The site on this multi-ubiquitin domain-containing protein from Sphingomonadales poses a problem of mixed charge. Its strands expose basic R14, K15 and R73 alongside acidic E17 and E49, so an antibody Fv must accommodate both signs while packing against small residues such as T8 and A10. All structures and binding effects described here are computed, and none is measured.

Target sequence: MAKEKLVTIAINSRKFEEPKGKITYDRVVALAYPDHAQFPDATYSIVYERGASGRAQGTLSKDGSVEIVEGMRFRVKRTGES

Starting Fv: VH: QVQLQHSGGGLEQPGGSLRISCAASGFTFSNLTTSWVRQAPGKGLQWVSTIRENGGRTHYADSVRGRFTVSRDTSKNMVYLQMNSLRVEDTALYYCVKEYFTNLFWGQGTLVTVSS VL: DIQMTQSPATLSVSPGETVTLSCRASQSVLEFLAWYRHKAGQAPMILVSGASKRQSGAPARFSGSGYGTEFTLTITSLQSEDFAVYYCLQYFSKPFTFGQGTKVEVK

The predicted pose of the binder on its target:
């Protein structure tokens, strides 16, 4: 029976092992800010890159998801309220 | 200041068991990802085992899997390496290494000698 | 496993010289790269972590640079204690892997 494959990603310079596939905006926020539940109205800017070259950069919008790969990097910043 | 204190090293015979430990002070975060790394005489460093900060997931080098167990006691800020079925090739200076973001914190090590 | 390749294997230099050591990863390790120095009979000394963060206690003559797959360690004005073997280490993913070392020896 196959087990879930994990990939290593970085979020704000911390390493996480996450299931291969898509990661949601909400999951990335929860990993970046463990206190996120104390700020339920906060909004976040999420920028990612999928390699050292920077060609695969993008943003992850609220209610969105993005496919993750080994070595993918996220920058998450709390930006305000919505 | 962050300090990592090792203990539990010593002399053991092949087939024996030993537990080494790593105590952290100067940290307020007891769940940091911690790895054991060893250096055998005349050799470079070798990764042995990791216990992850989130969920406590453990990882082992193939050479020690099934014989060594990494564990922690977060209330005491301690990480342990239980070494069973020791072999002569396990003789090394053992270091615990903690990760905090991109920083590494490295202790002075404890010597484990396995010989008949 | 991520292969770490160091160059050169051996570097023969005189005290006071400035040298640059290289380390290449077979895939990106982001900034999760460290350098350590090992002298015979002594414990390894971590000089740099996070690719470029000099460790507490490491002499100011050591500086690291790089990101992703290509990294360098620069040692300015070599001192007598700097004739040793230098290793890079990636700690991005398990297993953590080490370069084979660069020996810096007196000319």
């Amino acid at each position: 029976m196959a087990k879930e494959k994990l990939v290593t990603i970085a979020i704000n310079s911390r390493k996480f092992e996450e299931p291969k596939g898509k990661i949601t905006y909400d999951r990335v926020v929860a990993l970046a800010y463990p206190d996120h539940a104390q700020f339920p109205d906060a909004t976040y800017s999420i920028v990612y890159e999928r390699g050292a070259s920077g060609r695969a950069q993008g943003t992850l919008s609220k209610d969105g998801s993005v496919e993750i790969v080994e070595g993918m990097r996220f920058r998450v910043k709390r930006t305000g309220e919505s | 200041q962050v300090q990592l204190q090792h203990s539990g090293g010593g002399l053991e015979q092949p087939g024996g068991s030993l537990r080494i430990s790593c105590a952290a002070s100067g940290f307020t975060f007891s769940n940091l990802t911690t790895s054991w790394v060893r250096q055998a005489p005349g050799k470079g460093l070798q990764w042995v085992s990791t216990i992850r900060e989130n969920g406590g997931r453990t990882h082992y080098a193939d050479s020690v899997r099934g014989r060594f167990t990494v564990s922690r006691d977060t209330s005491k800020n301690m990480v342990y390496l239980q070494m069973n079925s020791l072999r002569v090739e396990d003789t090394a200076l053992y270091y615990c290494v903690k990760e905090y973001f991109t920083n590494l914190f490295w202790g002075q090590g404890t010597l484990v000698t396995v010989s008949s | 496993d991520i292969q770490m390749t160091q160059s050169p294997a051996t570097l023969s230099v005189s005290p006071g010289e400035t040298v640059t050591l290289s380390c290449r990863a077979s895939q990106s390790v982001l900034e999760f790269l460290a350098w350590y120095r090992h002298k015979a009979g002594q414990a390894p000394m971590i000089l740099v972590s996070g690719a470029s963060k000099r460790q507490s206690g490491a002499p100011a003559r050591f500086s690291g640079s790089g990101y992703g797959t290509e990294f360098t360690l620069t040692i300015t004005s070599l001192q007598s204690e700097d004739f040793a073997v230098y290793y890079c280490l990636q700690y991005f993913s398990k297993p953590f892997t080490f370069g084979q070392g660069t020996k810096v020896e007196v000319k």

H: and L: mark the antibody's heavy and light chains, each numbered sequentially, and unprefixed residues belong to the target. Each trial modifies the incumbent, the best design up to that point, and is compared with it.

## Trial 1

The predicted effect of H:R52I + L:F32L on binding is strongly detrimental. In the starting design, H:R52 in CDR-H2 hydrogen-bonds to the K15 backbone and lies against E17, while L:F32 in CDR-L1 contacts A10, S13 and K15. The variant has no reliable docking geometry, and the loss cannot be assigned to either substitution.

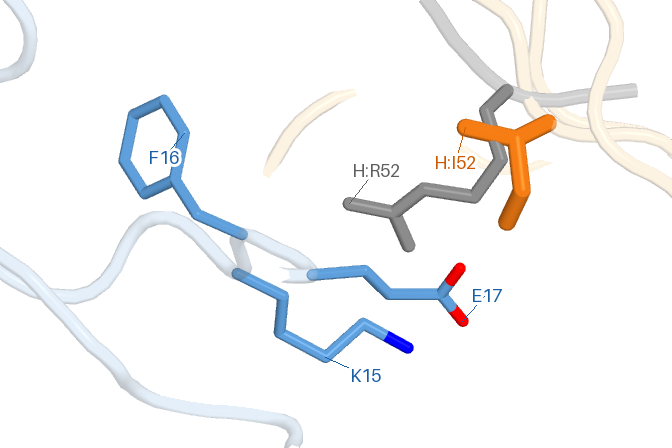
H:R52I beside K15, F16 and E17, with the old side chain gray, the new one orange and target residues blue. In every panel, a dashed line is a polar contact in that particular model; the discussion ignores those that don't recur across predictions.

## Trial 2

The outcome of H:R52F + H:F101D is a predicted gain in binding. H:F52 gives up the backbone hydrogen bond but rests against K15 and E17, without arginine's positive charge near K15. In CDR-H3, H:D101 hydrogen-bonds to S13, replacing a ring that covered S13 and R14. Both substitutions plausibly suit this basic stretch, though neither is tested alone. The variant becomes the incumbent.

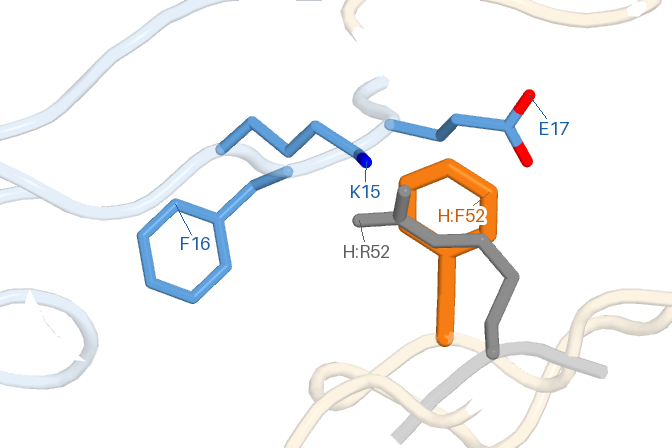
H:R52F with K15, F16 and E17.

## Trial 3

Benchmarked against the incumbent, H:L32E + L:L30K ranks far lower for predicted binding. H:L32 in CDR-H1 has no stable target contact, whereas L:L30 in CDR-L1 leans on R73. Lysine there may repel the arginine, but the variant's placement is too uncertain to confirm this.

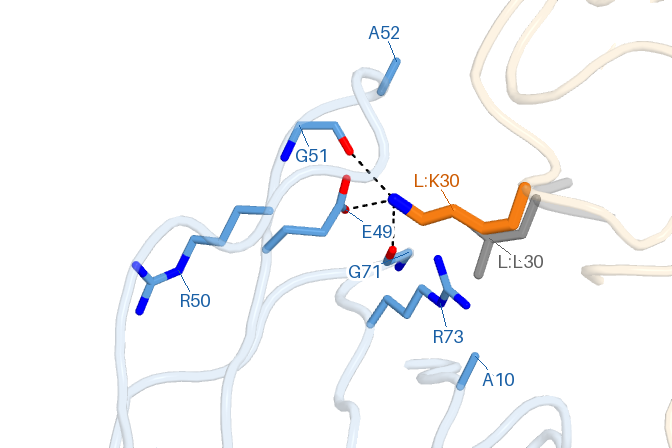
L:L30K near E49, G71 and R73.

## Trial 4

The modelled effect of H:D101T + L:F32Y is highly unfavorable. Threonine still touches S13 but lacks aspartate's charge and hydrogen bond. L:Y32 keeps the K15 contact and bonds to the S13 backbone, while H:F52 loses its contact with K15. The added hydroxyl may shift the fit.

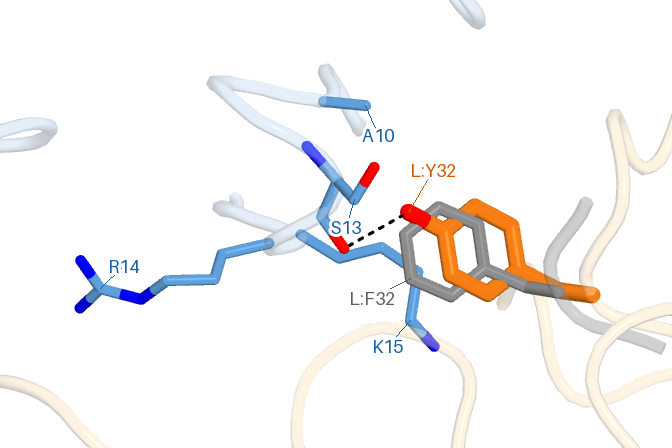
L:F32Y with A10, S13, R14 and K15.

## Trial 5

The expected outcome of H:E99Y + L:S93H is a large loss of binding. H:E99 in CDR-H3 forms a salt bridge with K15, and L:S93 in CDR-L3 touches T8. No dependable complex emerges, and removal of the lysine's charge partner is a plausible cause.

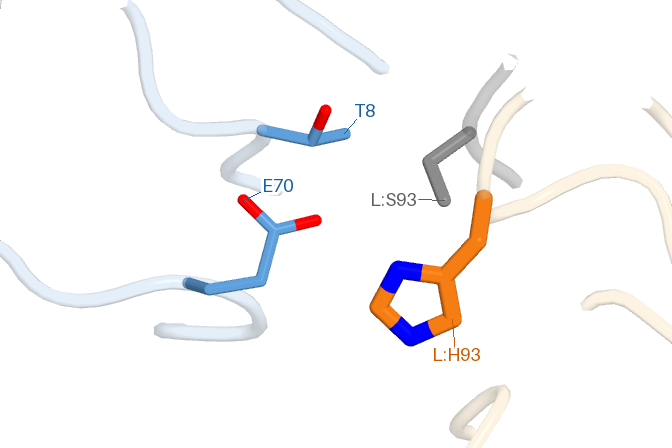
L:S93H near T8 and E70.

## Trial 6

Against the incumbent, H:D101L + L:F32N ranks much lower for computed binding. Leucine cannot reproduce the hydrogen bond from H:D101 to S13, and asparagine lacks the ring that L:F32 lays against K15. Either may explain why the model finds no convincing orientation.

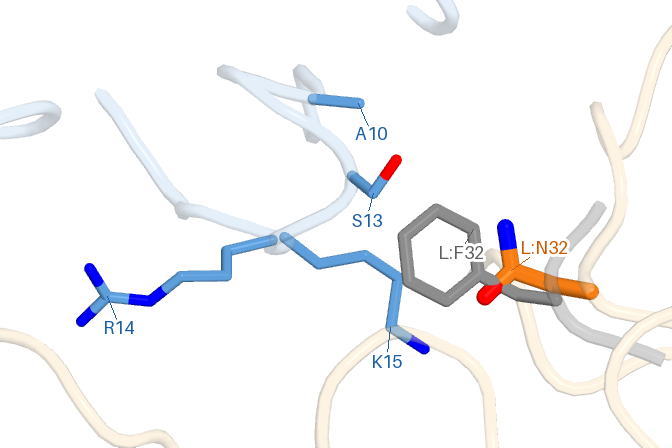
L:F32N with A10, S13, R14 and K15.

## Trial 7

The effect of L:L30N + L:S93R on predicted binding is strongly detrimental. L:N30 trades contact with R73 for a hydrogen bond to the G71 backbone, and L:R93 leaves T8 for a salt bridge with E70. Meanwhile, the bridge between L:E31 and R73 disappears. The new polar contacts apparently cannot compensate for disengaging R73.

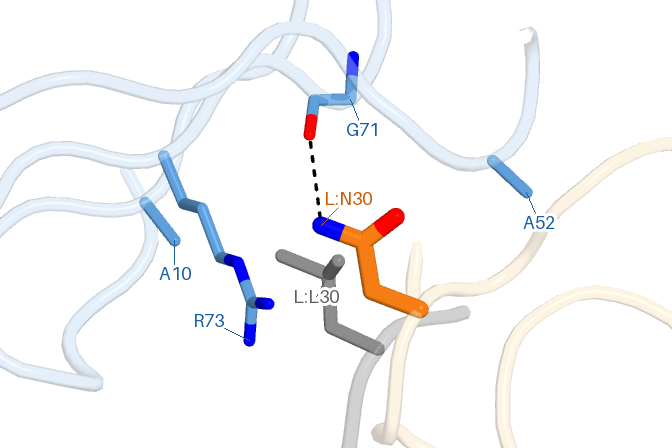
L:L30N near G71 and R73.

## Trial 8

The outcome of L:S28I + L:L30A is a steep fall in predicted binding. In CDR-L1, L:I28 contacts G51 and A52, where serine only grazes A52. L:A30 no longer reaches R73, and H:D101 loses its hold on S13. The shortened side chain at L:30 may be the costlier substitution.

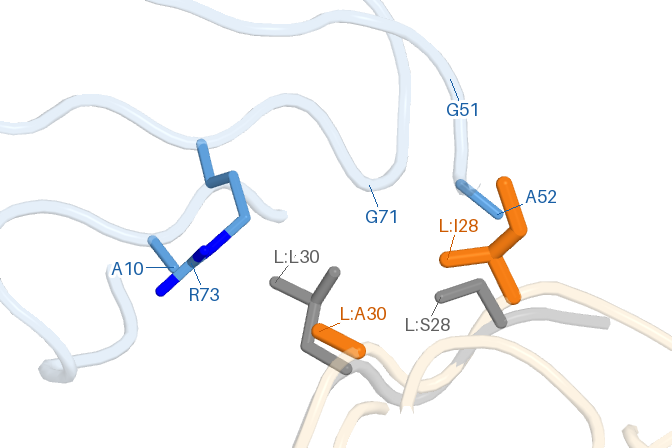
L:S28I + L:L30A with G51, A52, G71 and R73.

## Trial 9

Benchmarked against the incumbent, H:E99P + L:L30K ranks far lower for expected binding, with no trustworthy placement. Proline removes the K15 salt bridge and constrains the CDR-H3 backbone, while lysine again replaces the leucine beside R73. Each is a plausible liability.

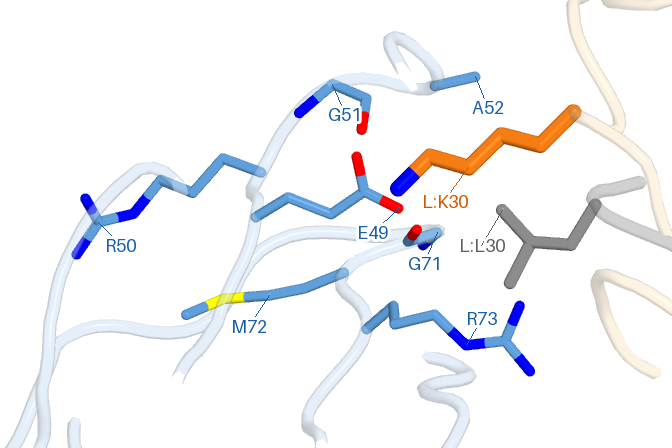
L:L30K laid onto the earlier design's pose, near E49, G71 and R73.

## Trial 10

The predicted effect of H:L32H + L:E31D on binding is favorable. Neither residue at H:32 makes steady target contact, and the shorter L:D31 preserves the salt bridge to R73. Framework residue L:Y67 gains contact with S53, while H:D101 loses its hydrogen bond to S13. Aspartate may seat the light chain better, but the contacts do not clearly explain the gain. Both substitutions enter the incumbent.

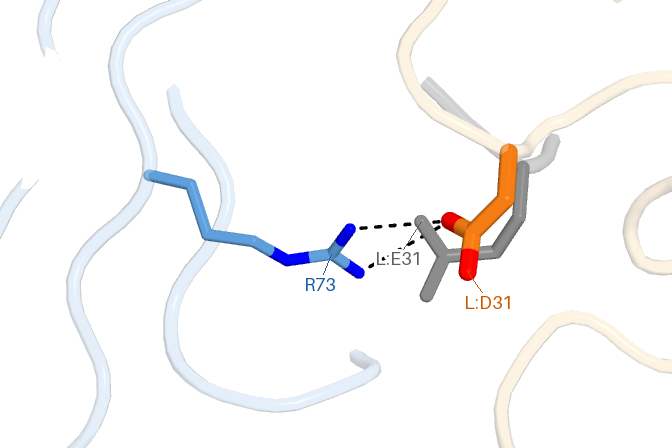
L:E31D with R73.

## Trial 11

The computed outcome of L:L30Y + L:S93F is a large loss of binding. L:Y30 retains R73, adds contact with E49 and G71, and hydrogen-bonds to the G51 and G71 backbones. L:F93 meets E70 and G71, where serine only brushes T8 and E70. However, L:Y67 loses its packing against E49, A52 and S53, suggesting that the bulkier rings displace a more valuable interaction.

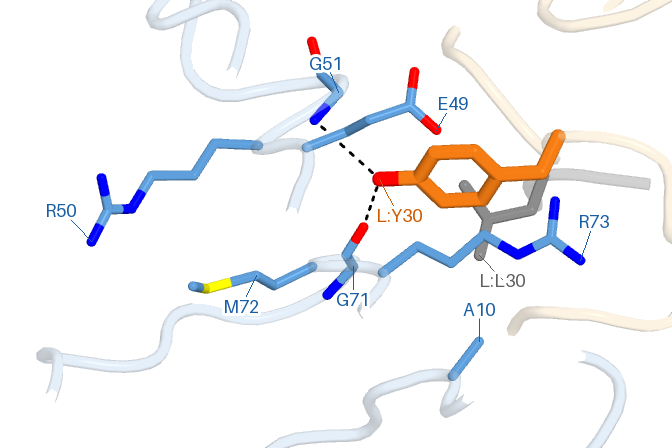
L:L30Y with E49, G51, G71 and R73.

## Trial 12

Against the incumbent, H:F52M + H:E53P ranks about equally for predicted binding and is not adopted. Methionine keeps the E17 contact but loses K15, and proline gives up the salt bridge to R14. A new bridge from L:K94 to E17 and contact between L:F92 and K15 may offset these losses.

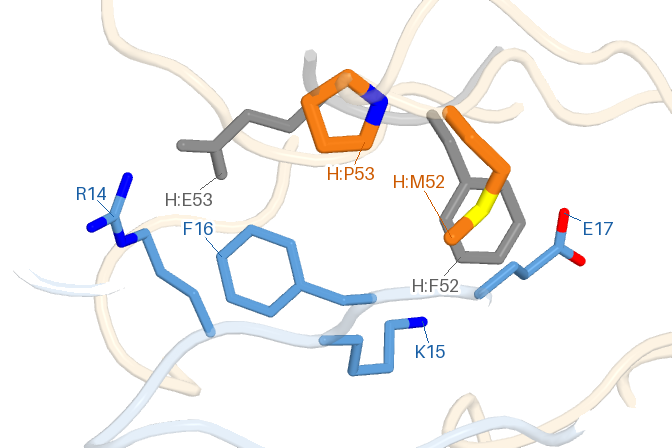
H:F52M + H:E53P with R14, K15, F16 and E17.

## Trial 13

The modelled effect of H:N54Y + L:Q27R on binding is neutral, and the incumbent stands. In CDR-H2, asparagine only skims F16 and L31, whereas H:Y54 lies against R14 and F16 and hydrogen-bonds to R14. L:R27 in CDR-L1 loses glutamine's faint contact with E70. Additional contact at this edge brings no evident net benefit.

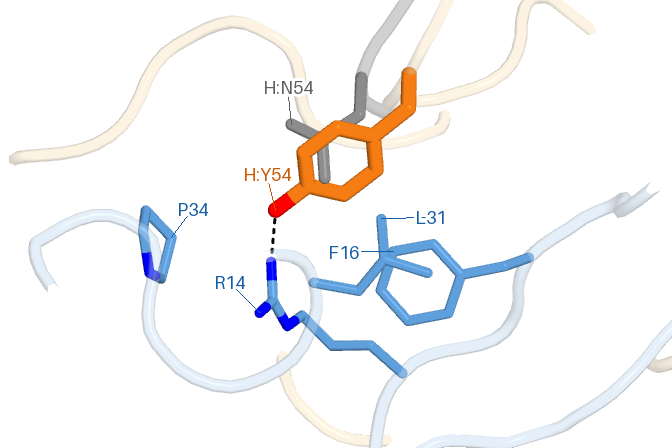
H:N54Y with R14, F16, L31 and P34.

## Trial 14

The outcome of L:K94Y + L:F96R is a severe loss of predicted binding, with no reliable complex. Both lie in CDR-L3, where L:K94 has no steady target contact and L:F96 just reaches K15. Arginine may repel K15 or disturb the pairing of the antibody chains.

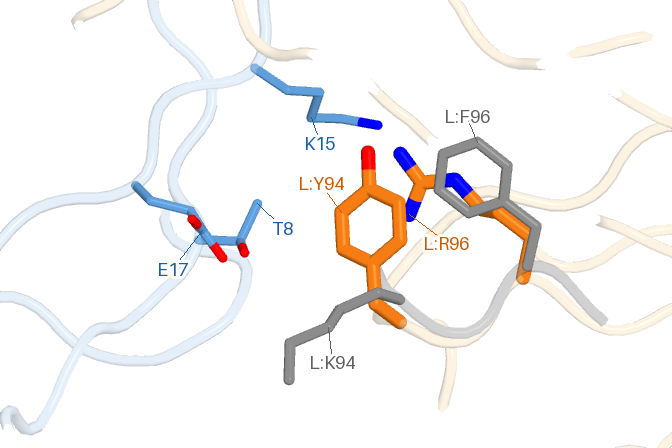
L:K94Y + L:F96R with T8, K15 and E17.

## Trial 15

Benchmarked against the incumbent, L:S28L + L:D31K ranks far lower for computed binding. L:L28 reaches G51 in place of serine's light touch on A52. L:K31 abandons the R73 salt bridge, and L:Y67 loses its hydrogen bond to E49. Charge reversal beside R73 is the likelier cause.

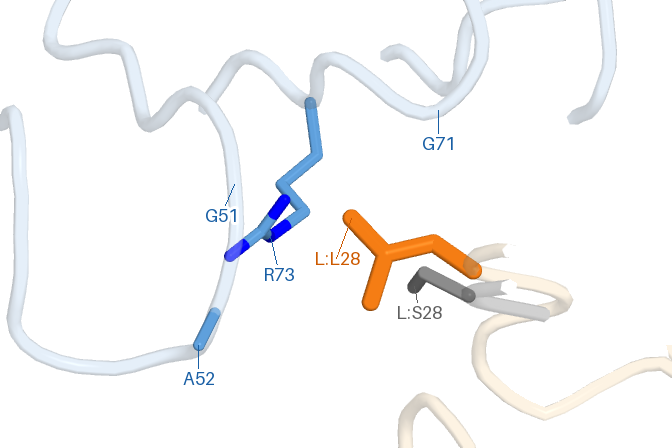
L:S28L near G51, A52, G71 and R73.

## Trial 16

The expected effect of H:F52W + H:R57I on binding is strongly detrimental. Tryptophan covers K15 and F16 instead of K15 and E17, and H:I57 loses the arginine's contacts with L6 and E17. The bridge from H:E53 to R14 and the CDR-H3 contacts with S13 also vanish, suggesting that the heavy chain fits less well.

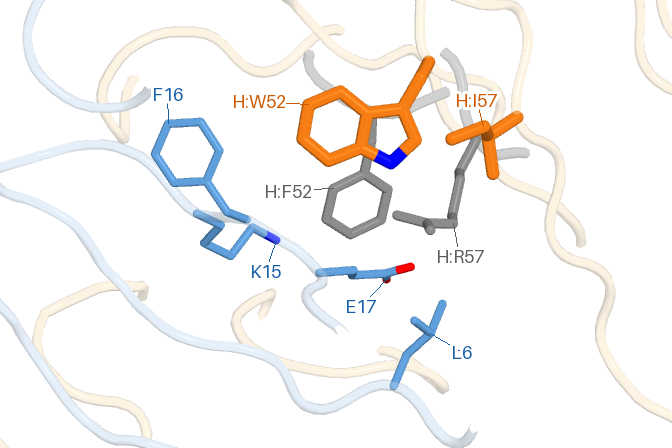
H:F52W + H:R57I with L6, K15, F16 and E17.

## Trial 17

The predicted outcome of H:R57I + L:D31E is a large loss of binding. H:I57 retains contact with L6 and E17 but offers the glutamate no positive charge. L:E31 still bridges to R73, yet L:Y67 separates from E49 and S53. This reversal of the S53 gain in trial 10 suggests that the acid's length matters, although H:R57I may also contribute.

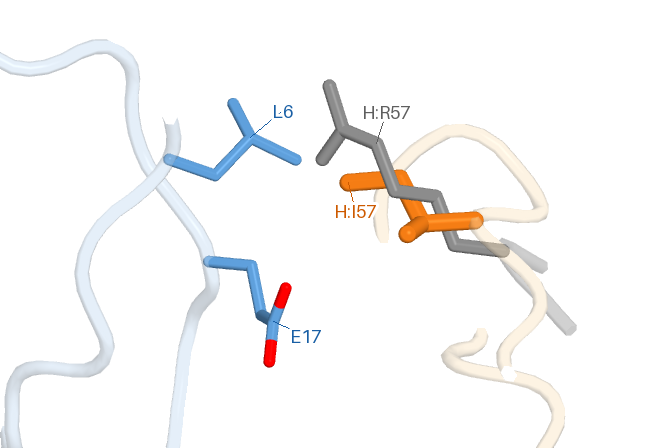
H:R57I with L6 and E17.

## Trial 18

Against the incumbent, H:N54Y + L:F32K ranks much lower for predicted binding, and its placement is uncertain. Because H:N54Y is tolerated in trial 13, suspicion falls on L:F32K. It replaces a ring against A10, R14 and K15 with a positive charge beside those basic residues.

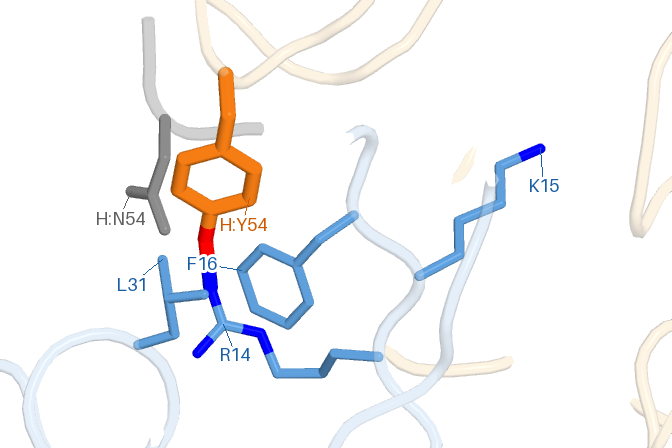
H:N54Y with R14, K15, F16 and L31.

## What the target favors

The best design is that of trial 10, carrying H:L32H + H:R52F + H:F101D + L:E31D. Its interface is confidently modelled, and its predicted binding is far better than that of the starting Fv.

Final Fv: VH: QVQLQHSGGGLEQPGGSLRISCAASGFTFSNHTTSWVRQAPGKGLQWVSTIFENGGRTHYADSVRGRFTVSRDTSKNMVYLQMNSLRVEDTALYYCVKEYDTNLFWGQGTLVTVSS VL: DIQMTQSPATLSVSPGETVTLSCRASQSVLDFLAWYRHKAGQAPMILVSGASKRQSGAPARFSGSGYGTEFTLTITSLQSEDFAVYYCLQYFSKPFTFGQGTKVEVK

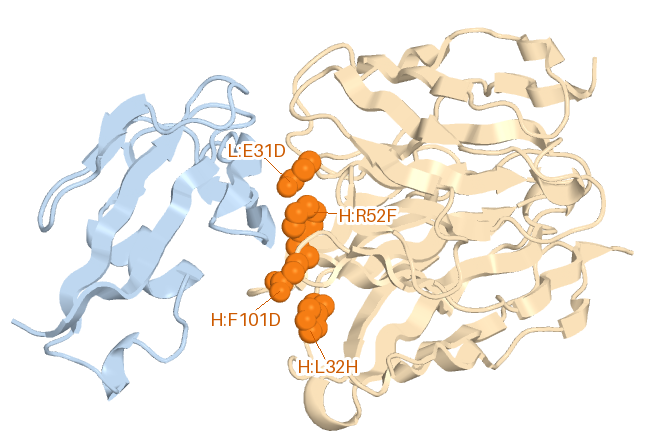
The final complex, with the target pale blue, the binder pale orange and side chains that differ from the start as orange spheres.

Substitutions are tested in pairs, so individual preferences remain inferences. Around K15, the predictions favor a charge partner at H:E99, a backbone hydrogen bond from L:Y91, and uncharged packing from L:F32 and H:F52. Every variant replacing L:F32 fares much worse, whereas methionine at H:52 and loss of the H:E53 bridge to R14 are tolerated together. Nearby, H:R57 and H:H59 supply basic and polar partners for E17, the small acidic H:D101 and H:T102 meet S13, and L:F92 covers T8, I9 and G71.

At R73, the predictions favor leucine at L:30 and a short acid at L:31, with L:Y67 free to lie along A52 to G54 and hydrogen-bond to E49, R73 and R75. They disfavor new positive charges near K15 or R73, removal of H:E99 or H:R57, and added bulk or polar contacts that come at the expense of these interactions.